# Side-chain swaps in a minibinder against a DinB-like protein

The target is a DinB-like domain-containing protein from Bacillaceae.

Target sequence: MQERPSTTEYPAYFQDYMKLVPEGNIVALFKEQERQTSNLLQGLTDEQARFAYDNEKWTIKEVIGHLTDTERIMSYRLLTIARGDVTPLPGFHEDSYVLQAKFTEMTVASLLAQYKAVRASTIALLESLHDQDWVRQGMANGHVTSVRSLAYIMLGHERHHHNVLHDRYFASATYPLNRM

Starting binder: SLLKKIEDALKKEAEDLAEQVSALLEKAEKSTSPEEKKRYMAEATALFKQNVIVVDKAMAVKKLQE

Folding the sequences together gives this model.
């Protein structure tokens, strides 16, 4: 079981994500959170999945697409650093990715399929790592970053969006009710 | 134990180096001159190579304790 990263192994703005990740086996947490995300999405109608709680906020479809995009980027950084490549890695502009991707035009089933495929790839990569790989460090988006911190960031980022979905989307007075 | 004290000292050194590298990366990001940006990036990269060595030493000392 991998120990939590020190505060020097990630940018301070990820500290809130680090706090959301419970104690436990990292791979088991990725698997459990996949089930949680899948359960949130499988029951949504297209109307519900197109909901945004305010004019300038993402739809639920865009949140899910963003989760998947972020995991692709973070797992690429994780791979690179685990392999000992010290090339500084760039940041990315999540809003421009969401705008370009047009996630709201995709079905929930398609978004979930991409999410699951990316998660399966992440889990396979993590299971292949040697113990010493987890503590390797690199430079990403202007900060020293470790392999294990990227795993925790992905988990915490997803938990953050679970909280946002529950607190701002599903709890909204304007959230579309099921057609039953 | 002596090995544990050595491991802890190496971890502290690695953390201090990581902070210095991140500070240089921030200076590079904030630089308005392409030449200054390249200098800060070169310094950060050189210092980061020392961080890698120290992290590897800490892990080797940890393995001696297992």
């Amino acid at each position: 079981m991998q120990e939590r990263p020190s505060t020097t192994e990630y940018p301070a703005y990820f500290q809130d994500y680090m706090k959301l990740v419970p104690e436990g086996n990292i791979v088991a947490l990725f698997k459990e959170q996949e089930r949680q995300t899948s359960n949130l999405l499988q029951g949504l109608t297209d109307e519900q999945a197109r909901f945004a709680y305010d004019n300038e906020k993402w739809t639920i479809k865009e949140v899910i697409g963003h989760l998947t995009d972020t995991e692709r980027i973070m797992s690429y950084r994780l791979l690179t650093i685990a392999r000992g490549d010290v090339t500084p890695l760039p940041g990315f502009h999540e809003d421009s990715y969401v705008l370009q991707a047009k996630f709201t035009e995709m079905t929930v089933a398609s978004l979930l399929a991409q999410y699951k495929a990316v998660r399966a790839s992440t889990i396979a990569l993590l299971e292949s790592l040697h113990d010493q790989d987890w503590v390797r460090q690199g430079m990403a988006n202007g900060h020293v970053t470790s392999v294990r911190s990227l795993a925790y960031i992905m988990l915490g980022h997803e938990r953050h969006h679970h909280n946002v979905l529950h607190d701002r989307y599903f709890a909204s007075a304007t959230y579309p009710l099921n057609r039953m | 134990s002596l090995l544990k004290k050595i491991e802890d000292a190496l971890k502290k050194e690695a953390e201090d180096l990581a902070e210095q590298v991140s500070a240089l990366l921030e200076k590079a990001e904030k630089s308005t001159s392409p030449e200054e940006k390249k200098r800060y990036m070169a310094e950060a990269t050189a210092l980061f190579k020392q961080n890698v060595i120290v992290v590897d030493k800490a892990m080797a000392v940890k393995k001696l304790q297992e």

All structures and binding outcomes here are predictions from modelled interfaces, not measurements.

1. Swapping the binder's Glu15 to Gln and Asn51 to Tyr is predicted to weaken binding. In the starting design, Glu15 on helix 1 rests against target Thr8, while Asn51 on helix 2 grazes target Gln137. The variant cannot be placed reliably, and the effects of lost charge and added bulk cannot be separated. The starting design remains the template, the best design so far, on which new swaps are made.

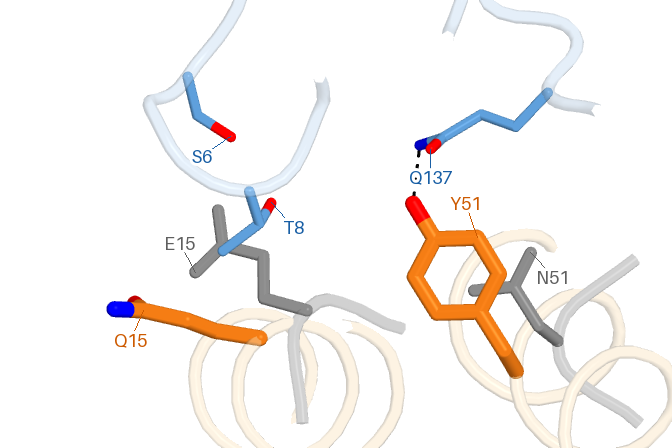
Glu15 to Gln and Asn51 to Tyr near target Ser6, Thr8 and Gln137, with old side chains gray, new ones orange and target residues blue. Only one of the repeated predictions is pictured each time, with dashes for its possible hydrogen bonds; the description keeps to bonds found in a majority of the models.

2. With Leu25 to Met, the design is expected to be a much weaker binder. Leu25, on helix 1, lies against target Met139, Gly142 and His143, whereas the variant has no dependable pose. Methionine is also hydrophobic, so leucine's particular shape probably matters. The template keeps Leu25.

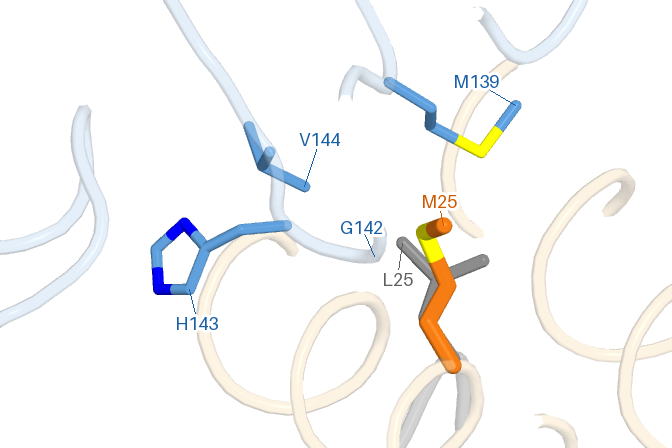
Leu25 to Met, overlaid on the template's pose, with target Met139, Gly142, His143 and Val144.

3. Val21 to Ile with Leu25 to Arg is predicted to bind more weakly, and the pair is dropped. Binder Val21 sits a helical turn from Leu25 and touches target Met139 and Val144. A charge may suit this largely nonpolar patch poorly, but the new pose is uncertain and neither swap is isolated.

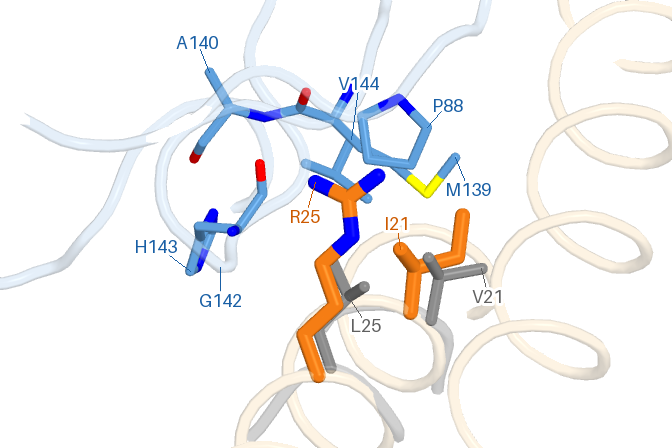
Val21 to Ile and Leu25 to Arg, overlaid on the template's pose, near target Met139, His143 and Val144.

4. Ile6 to Met with Glu19 to Lys leaves predicted binding about the same. Both sit on helix 1. Position 6 makes no lasting target contact with either side chain, and Lys19 leans on target Thr8 as Glu19 does, suggesting that this contact is indifferent to the sign of the charge. The template is unchanged.

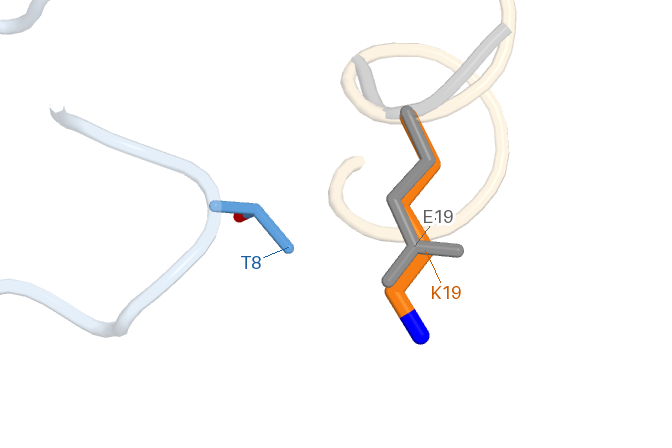
Glu19 to Lys beside target Thr8.

5. Combining Glu15 to Asp and Leu25 to Gln is expected to give a much weaker binder, so neither is kept. Aspartate has less reach toward target Thr8, and glutamine puts a polar amide where leucine meets target Met139. Either could hurt, though there is no trustworthy pose to show how.

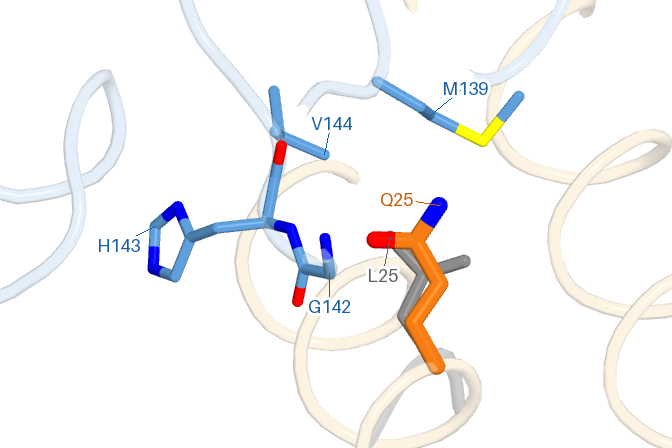
Leu25 to Gln, overlaid on the template's pose, with target Met139, Gly142, His143 and Val144.

6. The design with Glu15 to Arg and Ala44 to Leu is predicted to bind far more weakly and is set aside. One swap reverses the charge beside target Thr8. The other enlarges a helix 2 residue that only brushes target Met139. Crowding is possible, but the variant's placement is too uncertain to tell.

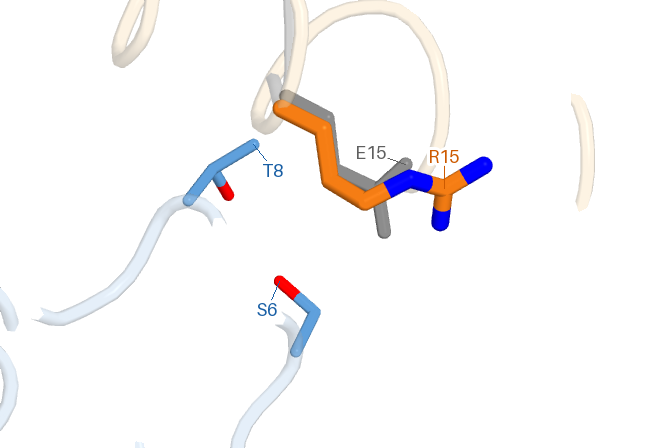
Glu15 to Arg, overlaid on the template's pose, near target Ser6 and Thr8.

7. Glu15 to Leu alone is expected to make a weaker binder. Glutamate's contact with target Thr8 gives way to an unresolved pose. Together with the glutamine, aspartate and arginine variants, this hints that glutamate's combination of length and charge suits this polar spot. Glu15 stays.

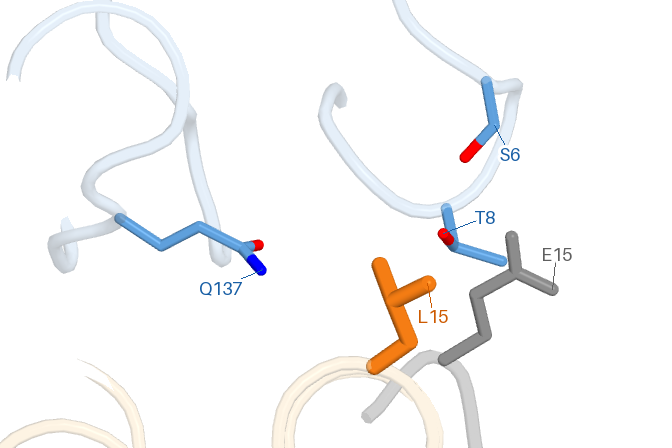
Glu15 to Leu with target Ser6, Thr8 and Gln137.

8. Pairing Leu25 to Ile with Val55 to Ala weakens predicted binding, and the template stands. Isoleucine branches closer to the backbone, which may spoil the fit against target Met139, Gly142 and His143. Alanine trims a helix 2 side chain that skims target Val135 and Gln137. Without a reliable pose, both remain possible causes.

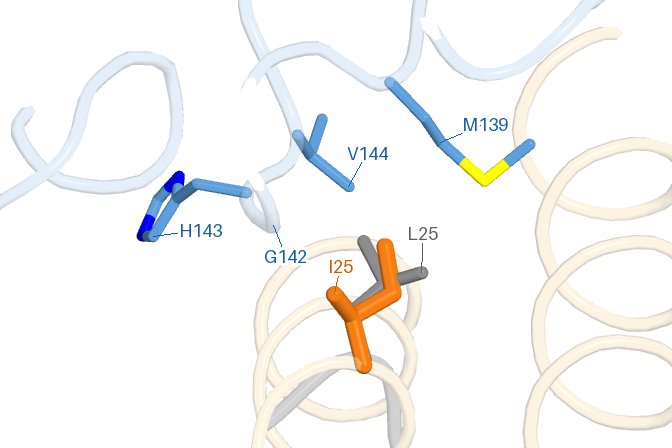
Leu25 to Ile, overlaid on the template's pose, with target Met139, Gly142, His143 and Val144.

9. With Leu25 to Phe and Phe48 to Tyr, the design is predicted to bind much more weakly. Binder Phe48, on helix 2, spans target Val86, Gln137, Gly138, Met139 and Val144. A hydroxyl there or a rigid ring at position 25 may be hard to accommodate, although the new contacts cannot be established. Neither swap is kept.

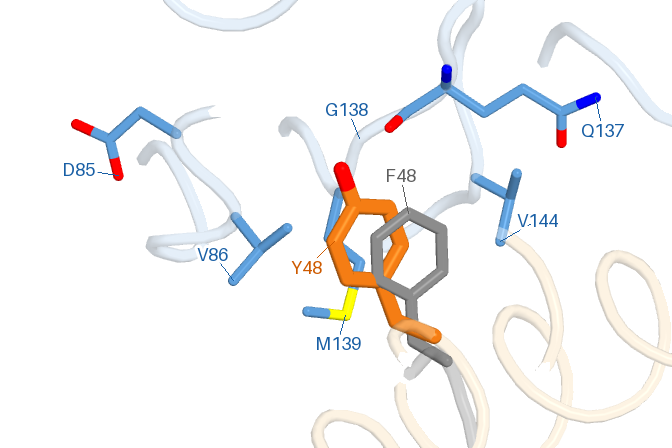
Phe48 to Tyr, overlaid on the template's pose, near target Val86, Gln137, Met139 and Val144.

10. Ala18 to Leu with Glu19 to Lys is expected to yield a weaker binder and is not adopted. These helix 1 residues originally meet target Val144 and Thr8, respectively, and the variant finds no clear pose. Since Lys19 is tolerated in design 4, suspicion falls on the larger side chain at position 18.

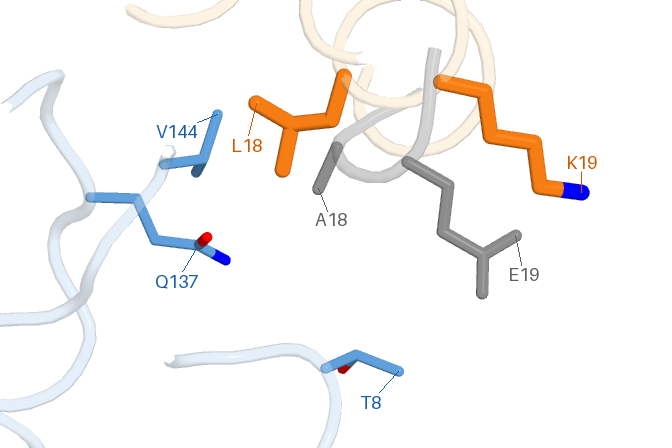
Ala18 to Leu and Glu19 to Lys with target Thr8, Gln137 and Val144.

11. With Ser22 to Asn, the design is predicted to bind far more tightly. Ser22, on helix 1, touches target His143 and hydrogen bonds to the backbone of target Val144. Asparagine keeps these interactions, adds a hydrogen bond to His143 and packs against Val144. Its longer side chain, whose amide both donates and accepts hydrogen bonds, probably reaches this target strand better. Elsewhere, binder Met59 gains contact with target Asp131. This design becomes the template.

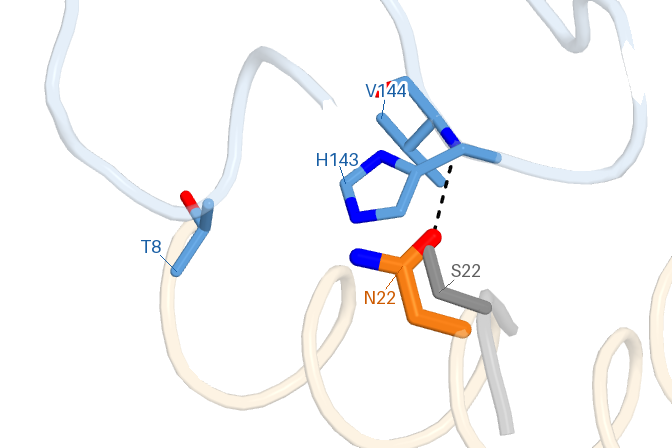
Ser22 to Asn with target Thr8, His143 and Val144.

12. Asn22 to Leu plus Phe48 to Asn is expected to produce a far weaker binder. Leucine's side chain cannot hydrogen bond to target His143 or Val144, and asparagine puts a polar group where the ring meets target Val86 and Met139. Both mismatches are plausible, but no reliable pose confirms them. The template is unchanged.

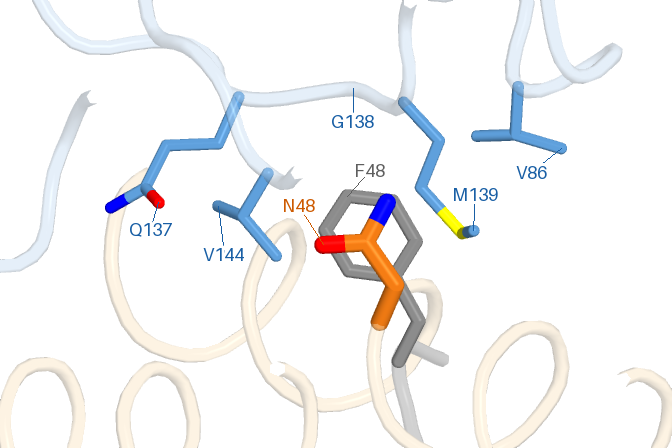
Phe48 to Asn with target Val86, Gln137, Gly138, Met139 and Val144.

13. Phe48 to Ala with Lys57 to Gln is expected to make a stronger binder. Ala48 still touches target Val86 and Met139 but gives up Gln137, Gly138 and Val144. Binder Lys49 now reaches target Val86, while binder Glu19 leaves target Thr8, so removing the ring may let the helices settle differently. Position 57, on helix 2, has no persistent contact before or after, yet a contribution cannot be excluded. Both swaps enter the template.

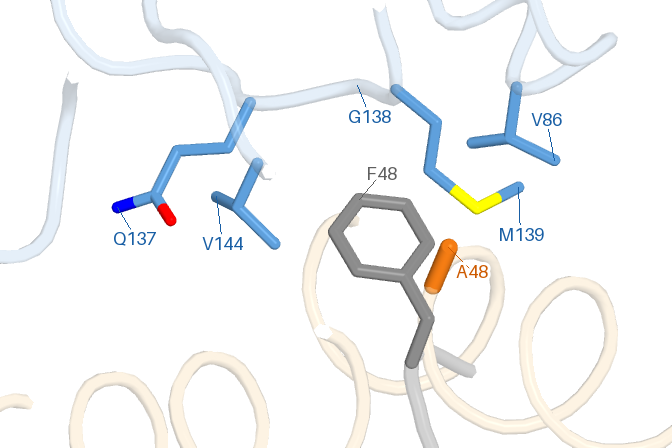
Phe48 to Ala with target Val86, Gln137, Gly138, Met139 and Val144.

14. After Val21 to Ala and Lys49 to Met, predicted binding is much weaker. Valine presses against target Met139 and Val144, whereas alanine scarcely reaches Val144. Met49 preserves lysine's contact with target Val86. Lost hydrophobic packing at position 21 is thus the likelier cause, though it is not tested alone. Both swaps are dropped.

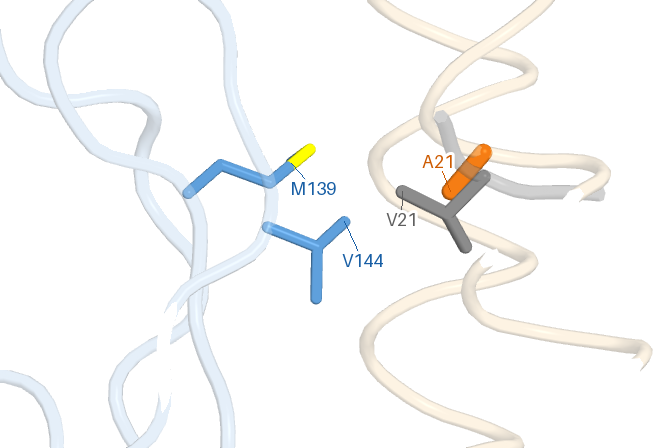
Val21 to Ala beside target Met139 and Val144.

15. The design with Val21 to Ile and Ala28 to His is predicted to bind more tightly. Isoleucine meets target Met139 and Val144 as valine does, and its extra carbon may fill the space better. Position 28, on helix 1, stays out of steady contact, so the contacts do not settle which swap helps. Both join the template. Ile21 also appears in design 3, suggesting that Arg25 is the problem there, although the templates differ.

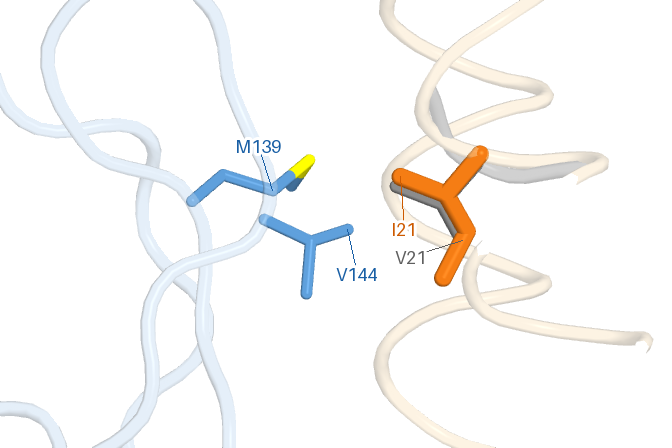
Val21 to Ile beside target Met139 and Val144.

16. Ala18 to Leu with Asn22 to Thr is expected to give a much weaker binder. In this template, Asn22 lies against target His143 and Val144 and hydrogen bonds to the Val144 backbone. The shorter threonine loses that bond and only grazes Val144. Leu18 touches target Gln137 as well as Val144, but binder Ala48 loses target Met139. The added packing apparently cannot offset these losses, and neither swap is kept.

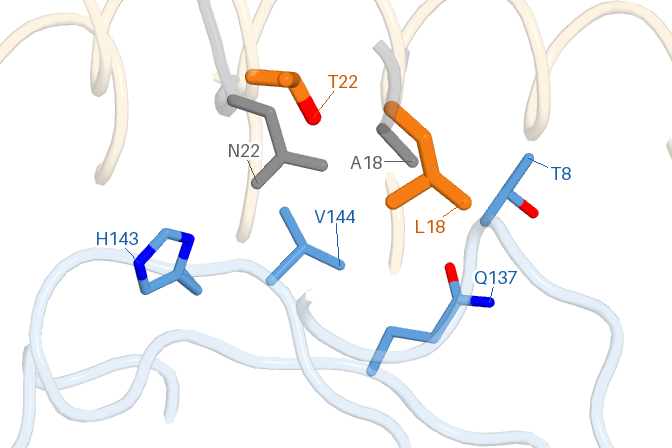
Ala18 to Leu and Asn22 to Thr with target Thr8, Gln137, His143 and Val144.

The best overall is design 15, which is predicted to bind far more tightly than the start. It carries Val21 to Ile, Ser22 to Asn, Ala28 to His, Phe48 to Ala and Lys57 to Gln.

Final binder: SLLKKIEDALKKEAEDLAEQINALLEKHEKSTSPEEKKRYMAEATALAKQNVIVVDQAMAVKKLQE

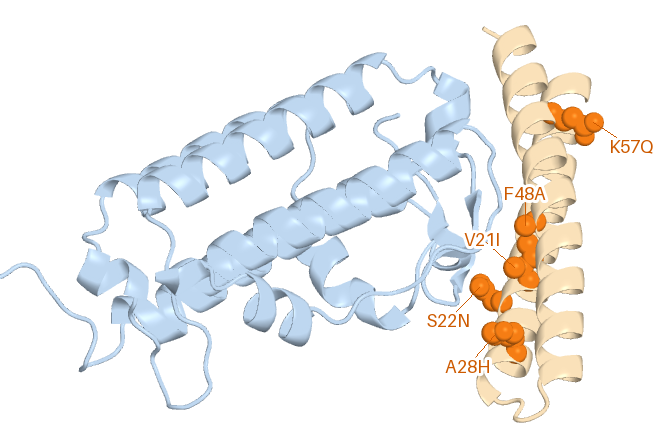
The final complex, with the target pale blue, the binder pale orange and side chains that differ from the start as orange spheres.

The predictions favor a binder whose helix 1 fits closely against target Met139, Gly142, His143 and Val144. The clearest preferences are asparagine at binder position 22, hydrogen bonding to the target's Val144 backbone, and leucine at 25. Paired swaps also point to a branched hydrophobic residue such as isoleucine at 21 and a small one at 18.

On helix 2, the favored design has alanine at 48 against target Val86 and Met139, with binder Lys49 also on Val86. Binder Met41 meets target Pro88, and binder Val55 and Met59 meet target Val135. Salt bridges join binder Asp56 to target Arg136 and binder Lys62 to target Glu3, though no swap tests them.

The predictions argue against replacing the binder's Leu25, even with a similar residue, or Glu15, at least in the starting design. With less certainty, because the swaps come in pairs, they also disfavor shrinking position 21, enlarging 18, putting leucine or threonine at 22, and putting tyrosine or asparagine at 48.